# Holding the Active-Site Face of Thioredoxin

How does a small protein grip a surface that is oily in one place and charged in the next? The target is thioredoxin from a plant of the fabids group, an enzyme that reduces disulfide bonds using a pair of cysteines. Its site offers a tryptophan beside those cysteines, flanking loops with small and greasy residues, and both acids and bases around the edges. A binder must cover the oily parts without stranding charges.

Target: MSQAPLFSSIHRYAIIEINEIQFNDTVLKANCPVLVEFVANWCSPCRLISPTIESLAQEYEDRLTVAKIDHDANPRLIEEYKVYGLPTLIHFKNGQEVPESRREGAITKVKLKDYVDALLESISVS

Binder at the start, 81 residues: NILARRLLELLRKKYPYPFEVALKEDEDGDPYLELNVTFIDKNGEIRRLRFRLWYSVYKDDDFLIEEAENNVEEMDEHFNQ

The two are predicted to dock like this:
């Protein structure tokens, strides 16, 4: 017996769930761009896009951090960033929200992929 | 828009909250209904929520309306019950 299971039940750090206490270190001080997804468990449209977000997070694993924030548990972040729509996606780069980066609602898989691809392209090319 | 008016009437029957429903298009020209609601929750806090429902995501108007009503029901249960 020379080997422990590598991937038994924890596969990917594709999407990490964080709270208000973790936000500064995980999002604002990150060394890579962070896509923040604001969701809630009562939010049916959030569940509708969840598989696509997971797939994209896996595709871009170490080039992009995807952080999931629960709307109900994190009222200070909701108020600070004025998150009124769910789901809401916001890009963070170099400690700041990227202007015009917000996407709201259960948009299609194609639009989600285009959005994430554009984020990654803007980071690597000025 | 007939669908926006239909949704607004259904919501106003069930809830005392001010709703706004509008037909909008995204930057690709794809239509969606945008539902906005503002209310004071059971703890006295002012809440503002927005739901966007793309026509392309739902099979027909009835599914879109049903999902919109479900979003509001889930919201109401969470904040006011």
């Amino acid at each position: 017996m020379s080997q422990a299971p590598l991937f038994s039940s924890i596969h990917r750090y594709a999407i990490i769930e964080i709270n208000e206490i973790q936000f500064n270190d995980t999002v604002l001080k990150a060394n890579c761009p962070v896509l923040v997804e604001f969701v809630a468990n009562w939010c049916s449209p959030c569940r509708l896009i969840s598989p696509t977000i997971e797939s994209l997070a896996q595709e871009y694993e170490d080039r992009l951090t995807v952080a999931k924030i629960d709307h109900d548990a994190n009222p200070r972040l909701i108020e600070e960033y004025k998150v009124y729509g769910l789901p809401t996606l916001i890009h963070f780069k170099n400690g700041q929200e990227v202007p015009e980066s917000r996407r709201e609602g259960a948009i299609t898989k194609v639009k989600l992929k285009d959005y994430v691809d554009a984020l990654l392209e803007s980071i690597s090319v000025s | 828009n007939i669908l926006a008016r239909r949704l607004l009437e259904l919501l106003r029957k069930k809830y005392p909250y001010p709703f706004e429903v509008a037909l909008k298009e995204d930057e690709d020209g794809d239509p969606y209904l945008e539902l906005n609601v503002t209310f004071i929750d059971k703890n006295g806090e002012i809440r503002r929520l927005r739901f966007r429902l793309w026509y392309s995501v739902y099979k027909d108007d009835d599914f879109l309306i049903e999902e919109a009503e479900n979003n509001v029901e889930e919201m109401d249960e969470h904040f006011n019950q």

Structures and outcomes here are all computed: a prediction model's judgement of the interface, not a laboratory assay, decides every ranking. Whether any of these designs really binds is unknown.

In the starting model, binder strand 3 runs past target loop residues Y84 to I107, while helix 2 covers W42. Binder acids D26, D28 and D30 face the target's K111, and E74 pairs with the target's R47.

## Round 1: R48Y and F79Y

Binder R48 sits on strand 3 and F79 near the end of helix 2. What happens when both become tyrosine, one losing a charge and the other gaining a hydroxyl?

Result: the pair ranks lower than the starting design, which stays the best design so far. Y48 still rests against the target's Y84, and Y79 still lies on W42. The listed contacts are unchanged, so they do not explain the drop.

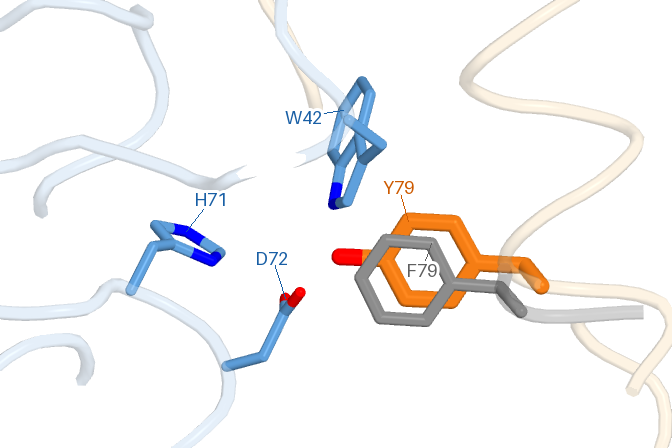
Close-up of F79Y, with the target's W42, H71 and D72. Throughout, dashed lines are the polar contacts of just the one model drawn; the discussion ignores those that don't recur across predictions.

## Round 2: D28E, R50T and E67D

D28 is in a loop, R50 in the middle of strand 3, and E67 on helix 2. Two mutations keep an acid but alter its length; R50T swaps a long, charged side chain for a short, neutral one. Can the interface absorb all three?

Result: it ranks far lower, and the starting design is kept. The model no longer settles on a placement for the binder, so new contacts cannot be read. Before, R50 paired with the target's E104 and lay on Y84, while D28 paired with K111. A likely contributor is that threonine has no charge to offer E104.

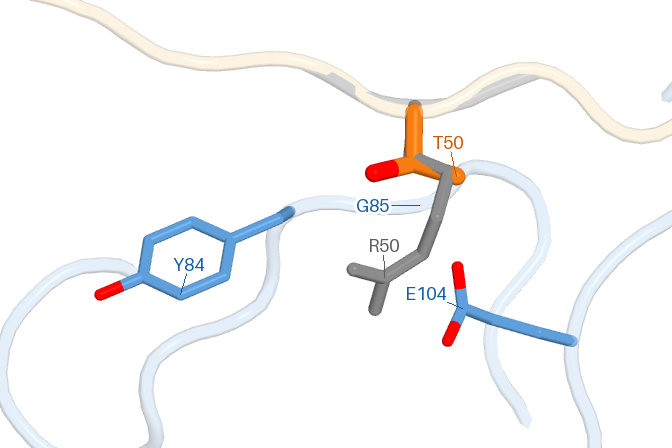
Close-up of R50T, laid onto the earlier design's pose, with the target's Y84, G85 and E104.

## Round 3: D26N, R48I and R50L

Now three charges go at once: D26 on strand 1, and R48 and R50 on strand 3. Does a greasier, more neutral strand suit this site?

Result: the triple mutation ranks lower, so the starting design carries on. N26 loses the salt bridge to K111, and I48 only grazes Y84. L50 keeps its backbone hydrogen bonding with Y84 and reaches G85, but gives up the charge pair with E104. Lost charge pairing may explain the fall, though the three changes cannot be separated.

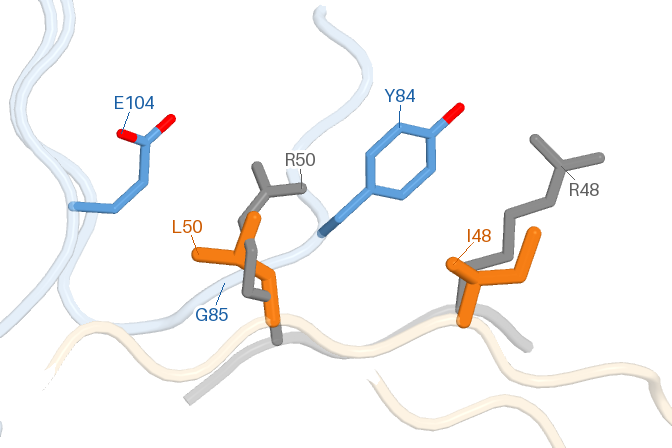
Close-up of R50L and R48I, with the target's Y84, G85 and E104.

## Round 4: E67M and M75L

Both positions are on helix 2. One mutation trades an acid for a flexible, nonpolar chain; the other exchanges two nonpolar chains of similar size. Would you expect much from either?

Result: together they rank higher and become the best design so far. L75 covers W42 as M75 did, and the backbone of M67 now hydrogen-bonds to the target's S44, where E67 had made only light contact. Elsewhere, R50 gains backbone hydrogen bonding with L86, and Y58 settles on L48. Which mutation matters more is unresolved.

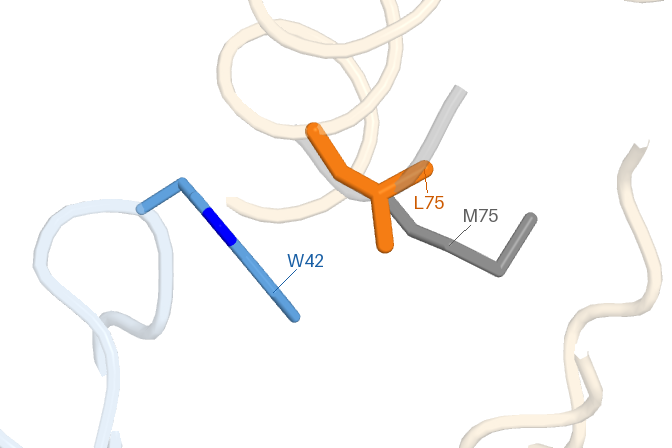
Close-up of M75L, with the target's W42.

## Round 5: N71R and L75D

Helix 2 again: N71 becomes long and positive, and the new L75 becomes a short acid. Can this face of the helix take charge?

Result: the pair ranks far lower, and the Round 4 design is retained. No reliable placement emerges. Previously N71's side chain hydrogen-bonded to the backbone of S44, and L75 lay on W42. Placing an acid where leucine met an aromatic ring is a plausible cause, but N71R may share the blame.

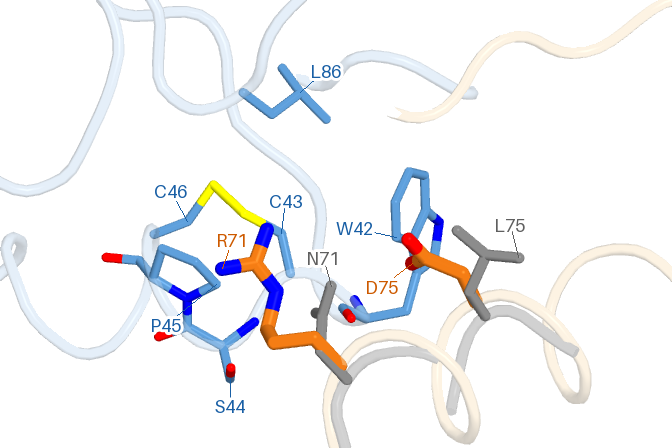
Close-up of N71R and L75D, laid onto the earlier design's pose, with the target's W42, C43, S44, P45, C46 and L86.

## Round 6: E20K and S56D

E20 is on strand 1, and S56 is in the loop after strand 3. Can a charge reversal and a new acid matter at positions with little or no hold on the target?

Result: this pair ranks higher and is carried forward as the best design so far. Residue 20 touches nothing on the target before or after, and residue 56 only brushes T108 in both models. Other changes accompany the gain: R50 now lies against E104, and R52 gains backbone hydrogen bonding with A106, while V57 leaves I107. The contacts at the mutated sites do not account for the result.

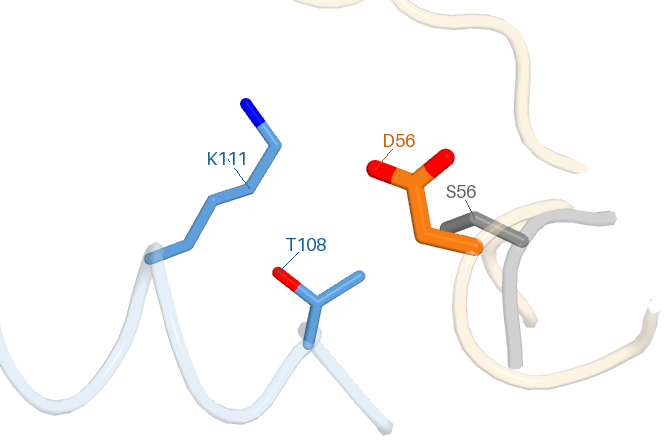
Close-up of S56D, with the target's T108 and K111.

## Round 7: F51V and F79E

F51 on strand 3 and F79 on helix 2 are both aromatic. What if one shrinks to valine and the other becomes an acid?

Result: the change ranks far lower, leaving the Round 6 design in place. The predicted placement is lost. F51 had bridged W42 and L86, and F79 had also covered W42. Losing two aromatic surfaces at once is a reasonable explanation, without saying which loss weighs more.

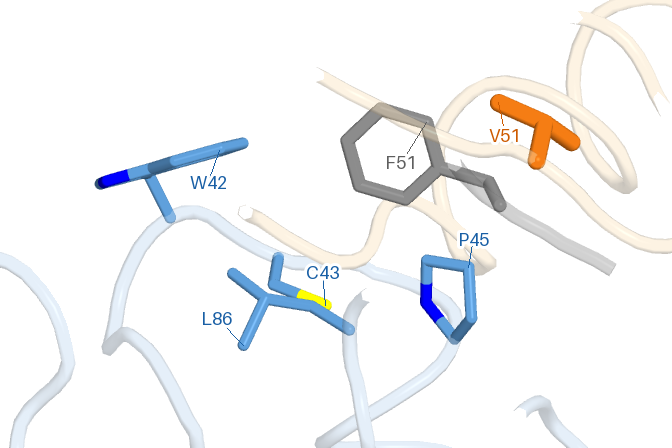
Close-up of F51V, laid onto the earlier design's pose, with the target's W42, C43, P45 and L86.

## Round 8: R47E and V57I

Binder R47 is on strand 3, and V57 is in the following loop. One mutation reverses a charge; the other adds a single carbon. Is the larger isoleucine a safe way to gain contact?

Result: the pair is predicted to be strongly harmful, so the Round 6 design remains. I57 does touch more, reaching L48, I107 and T108 where V57 met only T108. But E47 loses the hydrogen bond that R47 made to the target's H71, and F51 comes away from L86. Added contact at one residue evidently does not guarantee a better ranking.

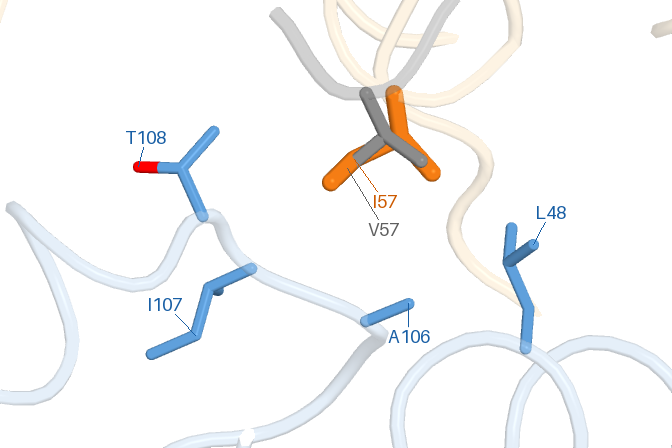
Close-up of V57I, with the target's L48, A106, I107 and T108.

## Round 9: F51L and D56T

Suppose F51 stays nonpolar but loses its ring, while D56 loses its charge. Is greasiness enough at position 51?

Result: the double mutation ranks far lower and is not kept. L51 shifts to P45, abandoning W42 and L86, while T56 brushes T108 just as D56 did. The smaller, ringless side chain may cover this patch less well, though D56T cannot be cleared.

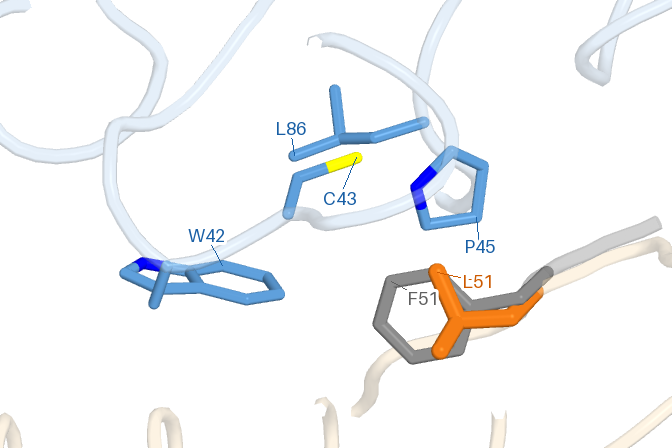
Close-up of F51L, with the target's W42, C43, P45 and L86.

## Round 10: R52Y and D56Y

Two tyrosines arrive, one on strand 3 and one in the loop. Can aromatic surface replace charge here?

Result: the pair ranks far lower, and the Round 6 design still leads. Y56 gains plenty, with a hydrogen bond to R103 and packing against T108 and K111. Y52 stays on E104 but loses the salt bridge and the backbone hydrogen bonding with A106. D26 also loses its pairing with K111. The lost charge pairs may outweigh the new contacts.

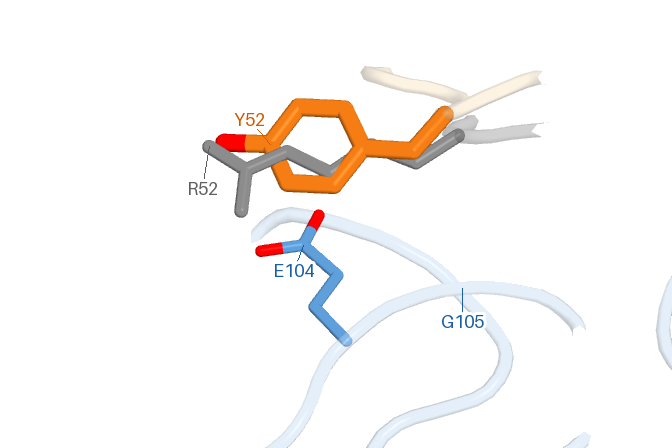
Close-up of R52Y, with the target's E104 and G105.

## Round 11: V57I and N70K

V57I returns, now beside N70K on helix 2. Does isoleucine fare differently with another partner?

Result: the combination ranks far lower and is set aside. I57 again spreads out, over A106, I107 and T108, while K70 loses N70's light touch on S44. D28 lets go of K111, and F51 leaves L86, as it did in Round 8. The extra bulk may disturb its surroundings, but neither test isolates it.

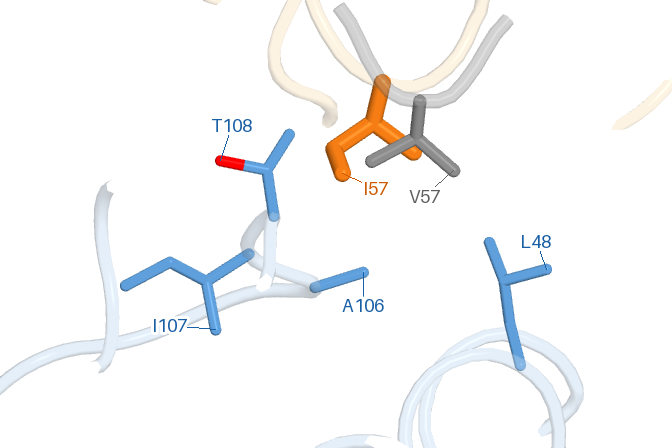
Close-up of V57I, with the target's L48, A106, I107 and T108.

## Round 12: F51L, L75V and H78Y

F51L is back, joined by a smaller nonpolar residue and a tyrosine on helix 2. Could new helix contacts make up for the missing ring?

Result: the triple ranks far lower, and the best design so far is unchanged. V75 still meets W42, and Y78 keeps both W42 and its hydrogen bond to D72. L51, however, again moves to P45 and loses W42 and L86. That repeated loss is the likeliest suspect, not a proven one.

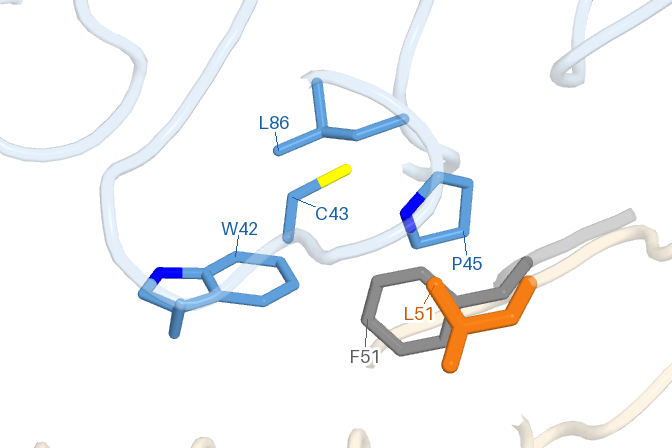
Close-up of F51L, with the target's W42, C43, P45 and L86.

## Round 13: W54Y and Y58H

W54 ends the contact stretch of strand 3, and Y58 is in the loop beyond. Can a smaller aromatic and a more polar ring do the same jobs?

Result: they rank far lower, so the Round 6 design persists. The model finds no dependable placement. W54 had covered G105, I107 and K111, and Y58 had lain on L48. Tyrosine's smaller surface may fall short of tryptophan's, but Y58H clouds the test.

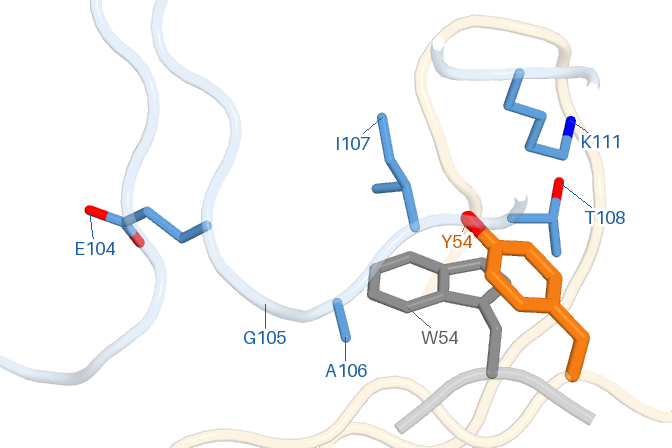
Close-up of W54Y, with the target's E104, G105, A106, I107, T108 and K111.

## Round 14: F51M and E74D

Methionine is long and flexible; aspartate keeps E74's charge on a shorter chain. Does either preserve what was there?

Result: the pair ranks far lower and goes no further. D74 retains everything E74 had: W42, the hydrogen bond to S44 and the salt bridge with the target's R47. M51 instead moves to P45, losing W42 and L86. This points toward position 51 as the weak spot, without isolating it.

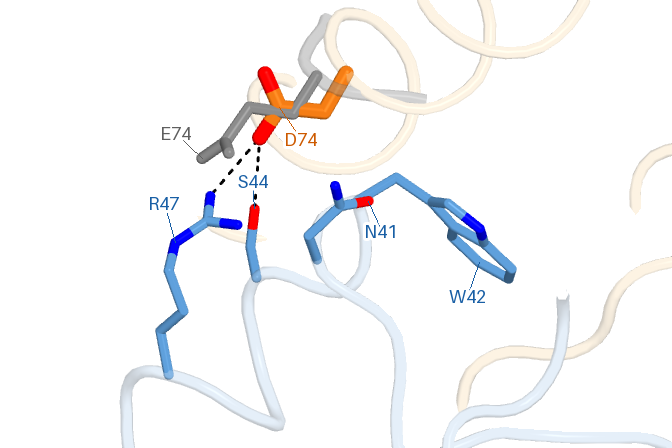
Close-up of E74D, with the target's N41, W42, S44 and R47.

## Round 15: F51W and D56L

If smaller and ringless side chains struggle at position 51, would a larger aromatic do better?

Result: this pair also ranks far lower, and the Round 6 design holds. W51 keeps W42 and adds P45 but loses L86, while L75 comes off W42. L56 only grazes T108, as D56 did. Tryptophan may be too bulky for this spot, with D56L a second possible cause.

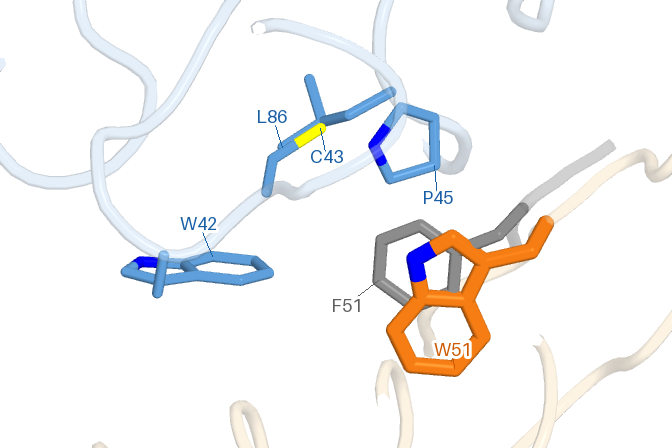
Close-up of F51W, with the target's W42, C43, P45 and L86.

## Round 16: E74R and H78R

Two arginines enter helix 2, one near the target's R47 and one near its D72. Do like charges spoil the exchange?

Result: the pair is predicted to be harmless, ranking level with the best design so far, which is therefore kept. R74 sits close to the like-charged R47, yet its side chain hydrogen-bonds to the backbone of N41 and W42. R78 forms a salt bridge with D72. These gains may balance the lost E74 salt bridge.

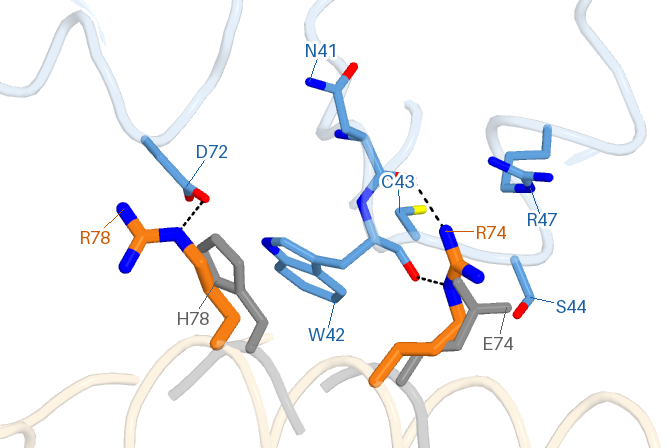
Close-up of E74R and H78R, with the target's N41, W42, C43, S44, R47 and D72.

## Round 17: R48Y, R52K and F79Y

The two tyrosines of Round 1 come back in a changed background, with R52K added. Does the verdict change?

Result: the trio ranks higher and becomes the best design so far. Y48 packs more fully on Y84 than R48 did, and Y79 adds a hydrogen bond to D72 while keeping W42. K52 stays on E104 but loses the salt bridge and the backbone hydrogen bonding with A106. D56 now pairs with K111, as D26 and D28 let go. The tyrosines' added contacts may help, but the background and R52K both differ from Round 1.

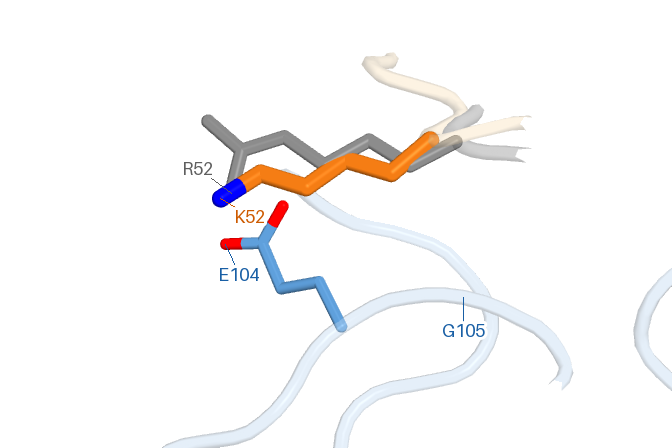
Close-up of R52K, with the target's E104 and G105.

## The design that emerges

The Round 17 design is the overall best, and it ranks far higher than the start. It carries E20K, R48Y, R52K, S56D, E67M, M75L and F79Y.

Final binder: NILARRLLELLRKKYPYPFKVALKEDEDGDPYLELNVTFIDKNGEIRYLRFKLWYDVYKDDDFLIEMAENNVEELDEHYNQ

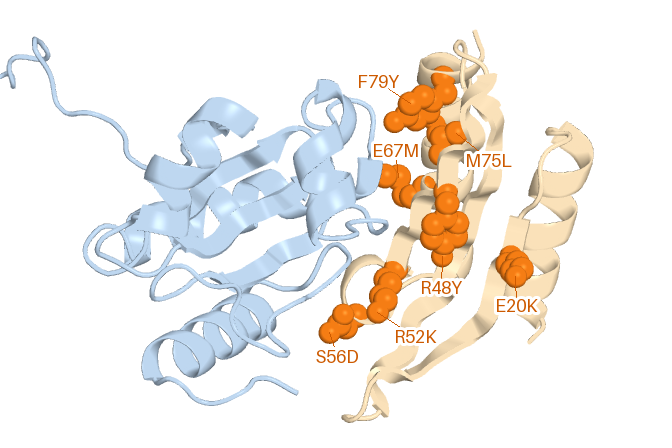
The whole final complex, target pale blue and binder pale orange, with side chains that differ from the start as orange spheres.

## What this target wants from a binder

The predictions favor an aromatic and nonpolar core ringed by matched charges. At position 51, keep phenylalanine across W42 and L86: valine, leucine, methionine and tryptophan all came with far lower rankings, though always beside other mutations. Leucine at 75 suits W42, whereas aspartate and valine appeared only in losing combinations. Keep W54 over G105 and I107, and valine at 57, where isoleucine twice accompanied a steep fall despite touching more.

Around that core, the charges should answer the target's. R50 serves E104 and Y84, and both neutral replacements ranked lower in company. Position 52 accepts lysine within the winning trio, while tyrosine fared badly in its pair. An acid at 56 can reach K111; threonine, tyrosine and leucine there all joined losing pairs.

The edge of helix 2 is more forgiving. Positions 74 and 78 tolerate arginine together, and tyrosine at 79 can serve both W42 and D72, though its value seems to depend on the rest of the design. Avoid an acid against W42, unpaired charges, and the assumption that more contacts mean a better binder.